# A nanobody against GcvH, replacement by replacement

Target, the glycine cleavage system protein GcvH from a Clostridiaceae bacterium: MAIVKEDLLYTRSHEWVRFADGLATIGITDYARNELGELVFAEAVSSGRRVVPGQSVGAIESVKVAADILSPLTGEIVESRTEIGDELDQLTADPYAVWFVVIRPDHLSELDDLMDAAAYEDFCASEG

Starting nanobody: QVQLVESGGGLVQAGGSLRLSCAASGRTDIISRMGWFRQAPGKERESVAAIYLYLRGAHYADSVKGRFTISRDNSKNTVYLQMNSLKPEDTAVYYCAAILSALFRPAGEYDYWGQGTQVTVSS

In silico complex, binder last:
Amino acid sequence: MAIVKEDLLYTRSHEWVRFADGLATIGITDYARNELGELVFAEAVSSGRRVVPGQSVGAIESVKVAADILSPLTGEIVESRTEIGDELDQLTADPYAVWFVVIRPDHLSELDDLMDAAAYEDFCASEG
Amino acid sequence: QVQLVESGGGLVQAGGSLRLSCAASGRTDIISRMGWFRQAPGKERESVAAIYLYLRGAHYADSVKGRFTISRDNSKNTVYLQMNSLKPEDTAVYYCAAILSALFRPAGEYDYWGQGTQVTVSS
């Protein structure tokens, strides 16, 4: 059973979001980590790039599966975890401790579209 | 919807060079990755090179490492394949391909394909 953290927001594309001090930190959920299997590649998009919902802020790959990490928000990437490709073991061990990017949102109302932990658990159970 | 148009193919002597271009149009704002593939007569299509449009890395087949270079110009929605030190075994139809940003796709699968450009390397 995948671990879900109570104090985060979640997307339908399986990103977690921690919003604090006007900034949104983005990573992949334990569910997404489980679906990928053994990781072979990860990279985060460099700071300074602007994104909108659905645009990639990073990529992650296993032997058979590839995924983009999708921004849920319109904003600017203000910090990028450039070392993440060297931290695949840590990302596997705890995906909530290994973030990809930090975004400064343009529109805080976009956070209202995200799921809390209970809603995300229900969503994952319905995907089966 | 994305359209891809290749150009730059032709006939060249062994040891020569060609530069292929692939221009993307349509929903280019969410293209994550583009790549070049080739198919020689009687052979299966094979990956040649790939690049994420927003990341640093590029990937190459072992058979072309050191000879081919993939690059991008995001302002023109175009990727290039510089092919140097060409050999007769590089003769193939070269295809451009693209993946939109997505979650949980099979590795190496591309959603959109160009029509191809012929590269012929004579000995």

The site spans several target strands and a neighboring helix. The binder's CDR2 loop covers target Phe41, Glu43, Val45 and Glu61, while CDR3 pairs with the backbone between target Lys64 and Asp68. CDR1 adds polar contacts.

All structures and binding outcomes here come from prediction, not measurement. Numbering runs sequentially along each chain, without an antibody scheme. Every replacement is in the binder, and each round is compared with the working design, the best so far.

## Contacts across the binding loops

Q: True or false: p.Tyr54Phe + p.Leu55Asp changes predicted binding very little.

A: False; predicted binding deteriorates sharply. In the starting design, CDR2 Tyr54 rests on target Val45 and Arg49, and Leu55 on target Phe41, Glu43 and Val45. The variant cannot be placed reliably. Aspartate may be unwelcome on this partly hydrophobic, partly acidic patch, though the lost tyrosine hydroxyl could also matter.

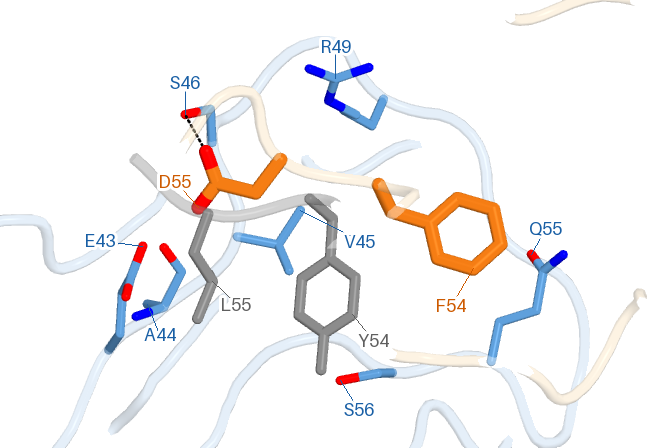
Replacements p.Tyr54Phe + p.Leu55Asp near target Glu43, Val45 and Arg49, with old side chains gray, new ones orange and target residues blue. These views use one predicted model apiece and draw its polar contacts as dashes; a bond that most other predictions lack is treated as absent in the text.

Q: Is the p.Ala102Arg variant predicted to be a stronger binder than the working design, or a weaker one?

A: Neither; predicted binding is about equivalent. Both residues hydrogen-bond to target Asp68 through their backbone, and arginine adds no salt bridge. This CDR3 position seems to contribute mainly its main chain. Alanine stays.

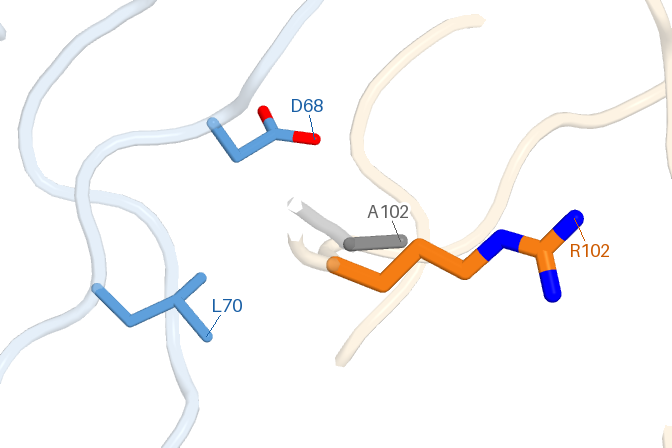
Replacement p.Ala102Arg beside target Asp68 and Leu70.

Q: Will p.Tyr52Asp + p.Leu103Met let the binder engage the target more strongly?

A: No, less strongly, by prediction. CDR2 Tyr52 lies against target Phe41 and Ala59 and hydrogen-bonds to Glu61, whereas aspartate holds no lasting contact. In CDR3, methionine keeps leucine's contact with target Ser13 but trades His14 for Ala67. Binder Arg56 also loses its backbone bond to target Glu43. Losing the ring is a plausible cause, though not an isolated one.

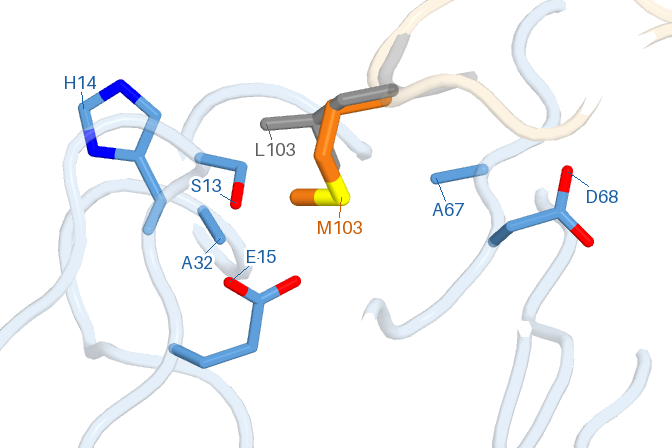
Replacement p.Leu103Met near target Ser13, His14 and Ala67.

Q: True or false: with p.Arg33His + p.Ser101Asp, the binder no longer binds as well as the working design.

A: True; it is predicted to bind far less well. CDR1 Arg33 forms a salt bridge with target Glu61, and CDR3 Ser101 sits against target Asp68. No dependable pose emerges for the variant. Removing positive charge and adding negative charge probably suits this acidic surface poorly.

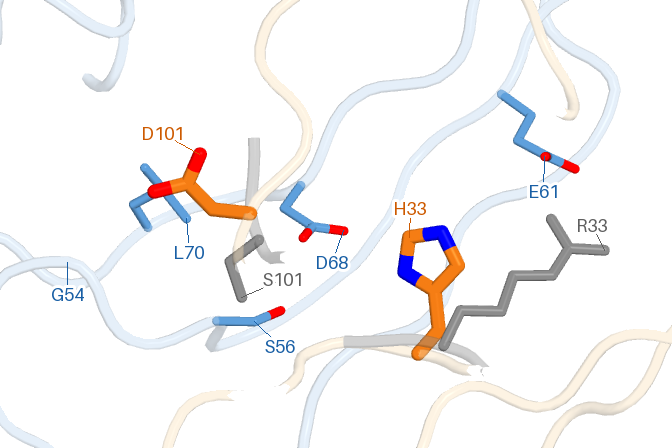
Replacements p.Arg33His + p.Ser101Asp near target Glu61 and Asp68.

Q: Would p.Arg105Tyr + p.Ala107Leu be a step backward?

A: No, a predicted step forward. Both CDR3 positions keep their backbone bonds, to target Ala66 and Lys64 respectively. Tyrosine additionally leans on Ala66 and hydrogen-bonds to target Asp68. Leucine extends alanine's contact with target Lys64 and Val65 to Glu61 and Ala66. The extra coverage apparently outweighs small packing losses at binder Tyr54 and Phe104. The pair enters the working design.

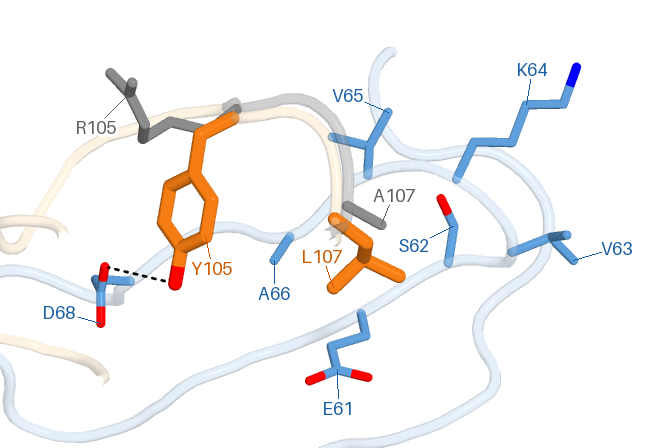
Replacements p.Arg105Tyr + p.Ala107Leu along target Glu61, Lys64, Val65, Ala66 and Asp68.

## The surface around target Phe41 and Glu61

Q: Describe the change in predicted affinity resulting from p.Tyr52Arg + p.Leu107Trp.

A: Predicted affinity falls steeply. Binder Tyr52 and Leu107 both touch target Glu61, and with both replaced the binder has no credible placement. Arginine offers a complementary charge but lacks the ring that covers target Phe41, while tryptophan may be too bulky for leucine's space.

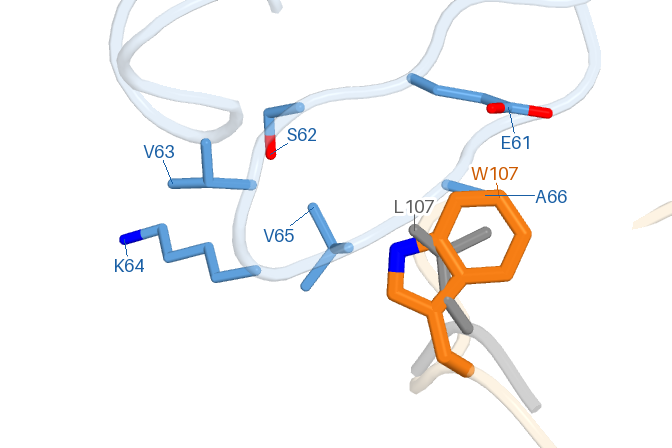
Replacement p.Leu107Trp near target Glu61, Lys64, Val65 and Ala66.

Q: True or false: p.Ile30Thr + p.Leu55Ile changes predicted binding very little.

A: True. CDR1 Ile30 only grazes target Gln55, so threonine's lack of contact forfeits little. Isoleucine at 55 keeps leucine's contacts with target Glu43 and Val45 and exchanges Ala59 for Phe41, suggesting that a similar hydrophobic side chain can serve. Nearby gains and losses appear to cancel, and neither replacement is kept.

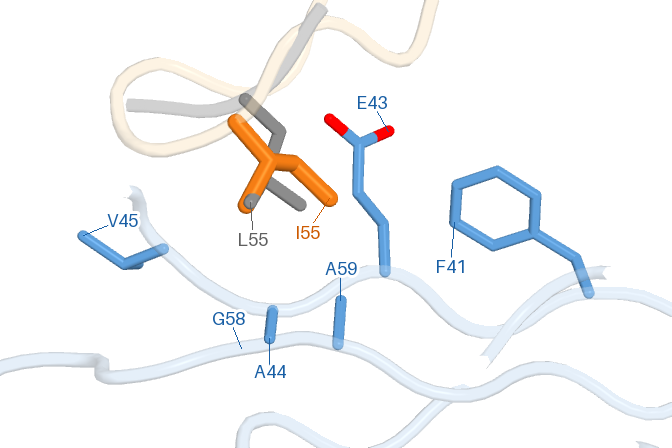
Replacement p.Leu55Ile among target Phe41, Glu43, Val45 and Ala59.

Q: Which better describes the p.Leu55Asn + p.Leu107Ile variant: a stronger binder than the working design, or a weaker one?

A: A much weaker one, as modelled, with no trustworthy pose. Asparagine puts a polar amide where Leu55 covers target Val45 and Ala59. Isoleucine branches closer to the backbone than Leu107 and may fit differently against target Lys64 and Val65. Either could be responsible.

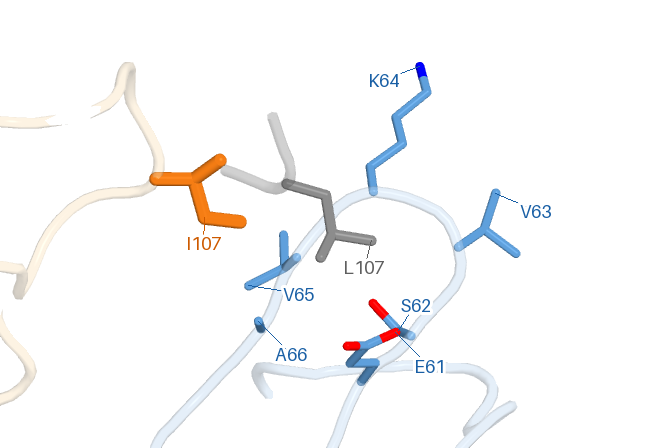
Replacement p.Leu107Ile, laid onto the earlier design's pose, near target Glu61, Lys64, Val65 and Ala66.

Q: Will p.Tyr54Lys let the binder engage the target more strongly?

A: No, predicted engagement is weaker. Tyrosine lies against target Arg49, whereas lysine merely brushes target Val45, Arg49 and Gln55. Binder Asp29 also loses its backbone bond to Gln55. A flat ring probably suits the arginine better than a flexible chain of like charge.

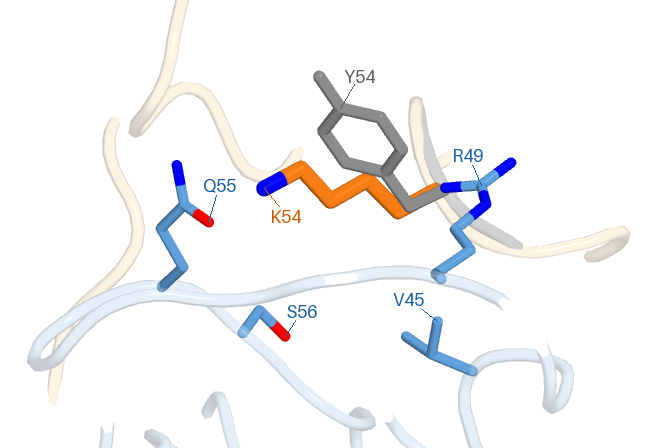
Replacement p.Tyr54Lys near target Val45, Arg49 and Gln55.

## The strands bearing target Glu43, Glu61 and Ala66

Q: True or false: with p.Tyr52Met + p.Tyr105Trp, the binder no longer binds as well as the working design.

A: True; predicted binding is far poorer, and the pose is uncertain. Methionine cannot reproduce the hydroxyl bond from Tyr52 to target Glu61, and tryptophan lacks the hydroxyl that Tyr105 offers target Asp68. Their separate costs are unknown.

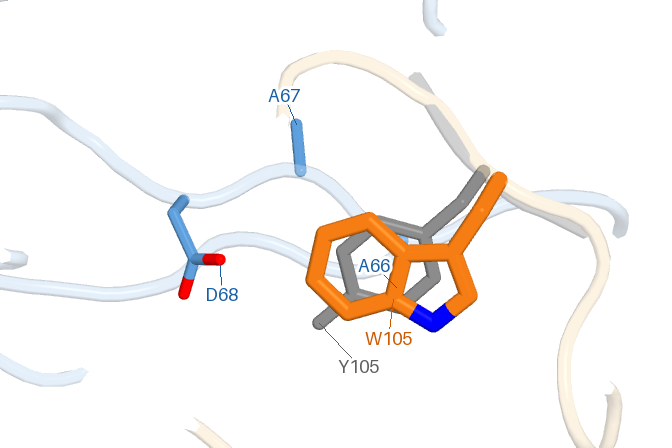
Replacement p.Tyr105Trp beside target Ala66, Ala67 and Asp68.

Q: Would p.Arg56Pro + p.Tyr105Trp be a step backward?

A: Yes, predicted binding worsens greatly. CDR2 Arg56 hydrogen-bonds to target Glu43 through its backbone; proline, which has no amide hydrogen, only rests against it. Tryptophan retains the backbone bond to target Ala66 but loses tyrosine's packing there and its bond to Asp68. Both loops therefore give something up.

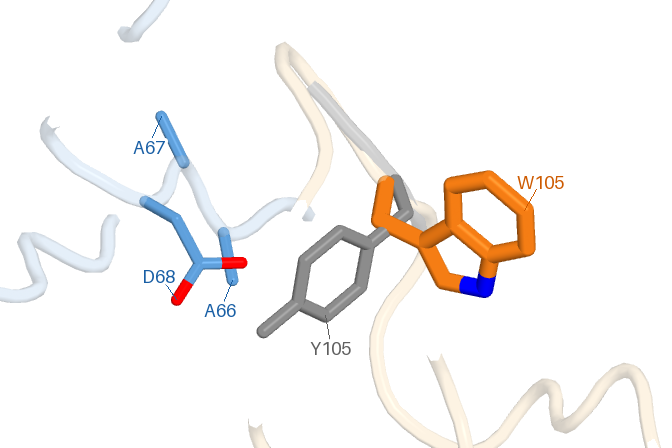
Replacement p.Tyr105Trp with target Ala66, Ala67 and Asp68.

Q: Describe the change in predicted affinity resulting from p.Tyr52Val + p.Tyr54Lys.

A: Predicted affinity drops sharply, leaving no convincing pose. CDR2 loses the rings facing target Phe41 and Arg49. Lysine alone costs less, so valine likely adds damage, being short and unable to hydrogen-bond to target Glu61 through its side chain.

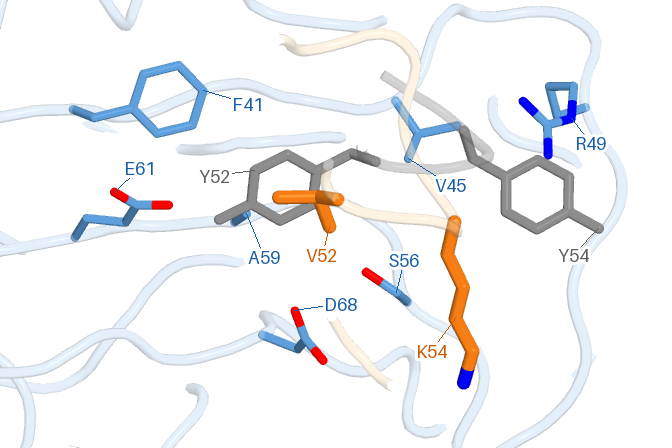
Replacements p.Tyr52Val + p.Tyr54Lys near target Phe41, Arg49, Ala59 and Glu61.

Q: True or false: p.Tyr52Ile changes predicted binding very little.

A: False; predicted binding deteriorates. Isoleucine still meets target Phe41 and Ala59 but loses both the packing and the hydrogen bond with Glu61. Because this replacement comes alone, it suggests that hydrophobic contact supplies only part of tyrosine's value.

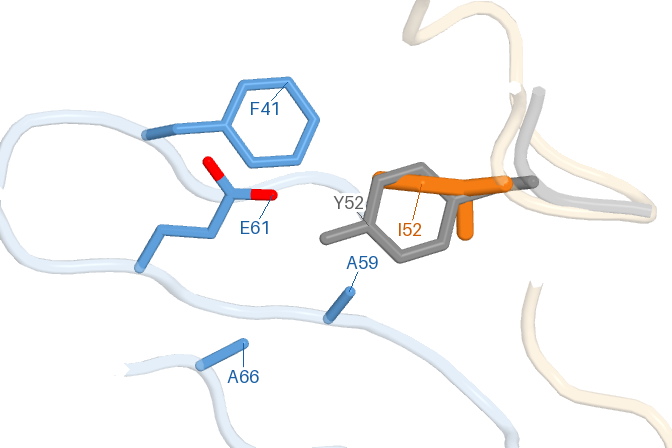
Replacement p.Tyr52Ile near target Phe41, Ala59 and Glu61.

## Around target Asp68 and Glu43

Q: Is the p.Ser32Arg + p.Pro106Trp variant expected to be a stronger binder than the working design, or a weaker one?

A: A far weaker one in the prediction, with no reliable placement. CDR1 Ser32 hydrogen-bonds to target Asp68, while CDR3 Pro106 hardly reaches target Lys64. Arginine may crowd serine's space, or losing proline may loosen the loop; the contacts cannot settle this.

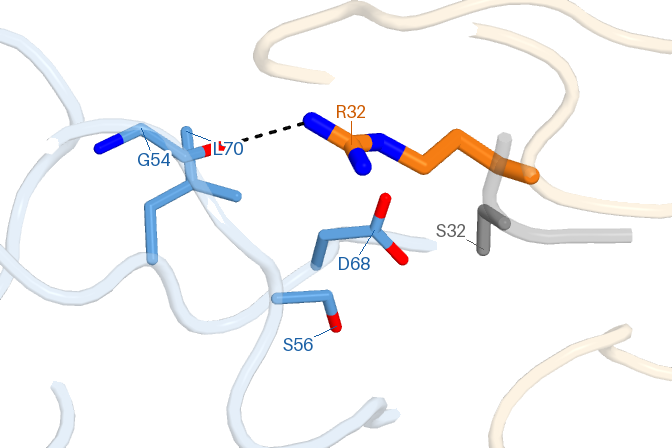
Replacement p.Ser32Arg near target Gly54, Ser56, Asp68 and Leu70.

Q: Will p.Ser101Asn let the binder engage the target more strongly?

A: Yes, more strongly, as modelled. Asparagine keeps serine's contact with target Asp68, reaches Leu70 and hydrogen-bonds to the backbone of target Gly54. Binder Phe104 regains target His14, although Tyr105 loses its bond to Asp68. The neutral amide seems to add reach without aspartate's repulsive charge. It joins the working design.

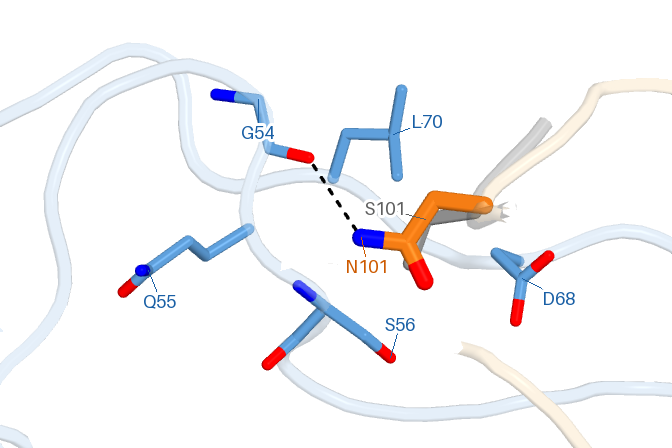
Replacement p.Ser101Asn among target Gly54, Asp68 and Leu70.

Q: True or false: with p.Gly57Ser + p.Tyr105Arg, the binder no longer binds as well as the working design.

A: False; it is predicted to bind better now. In CDR2, serine preserves glycine's backbone bond to target Glu43, adds a side-chain bond to it and touches Phe41. Restored Arg105 keeps the backbone bond to target Ala66 without tyrosine's packing, and binder Arg33 loses its salt bridge to target Glu61. The new contacts point to serine, but it is never tested alone. Both replacements are kept.

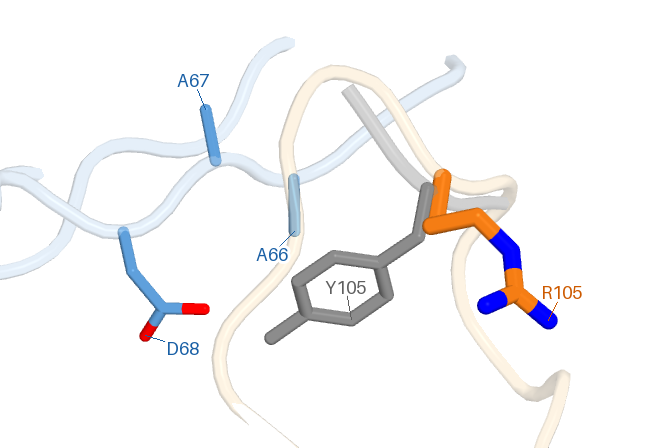
Replacement p.Tyr105Arg beside target Ala66, Ala67 and Asp68.

## What the target wants

The best design carries p.Gly57Ser + p.Ser101Asn + p.Ala107Leu and is predicted to bind far better than the start, with a confidently modelled interface.

Its sequence: QVQLVESGGGLVQAGGSLRLSCAASGRTDIISRMGWFRQAPGKERESVAAIYLYLRSAHYADSVKGRFTISRDNSKNTVYLQMNSLKPEDTAVYYCAAILNALFRPLGEYDYWGQGTQVTVSS

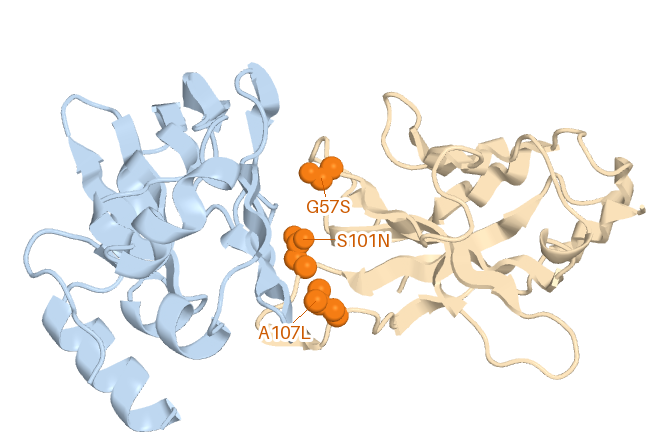
The final complex, with the target pale blue, the binder pale orange and side chains that differ from the start as orange spheres.

In CDR2, the predictions favor tyrosine at 52, combining a ring against target Phe41 with a hydroxyl for Glu61. They also favor a ring at 54 against target Arg49, leucine or isoleucine at 55, and backbone bonds from 56 and 57 to target Glu43, apparently helped by serine at 57.

In CDR3, the favored designs pair the backbone at 102, 104, 105 and 107 with target Asp68, Ala66 and Lys64. Asparagine suits 101, leucine appears to suit 107, and arginine is tolerated at 102 and 105. Binder Phe104, against the target's helix, is never varied, so its importance is inferred from contacts alone.

The clearest things to avoid are isoleucine at 52 and lysine at 54. Paired replacements also caution against other substitutes for Tyr52, aspartate or asparagine at 55, proline at 56, aspartate at 101, arginine at 32 and tryptophan at 105 to 107.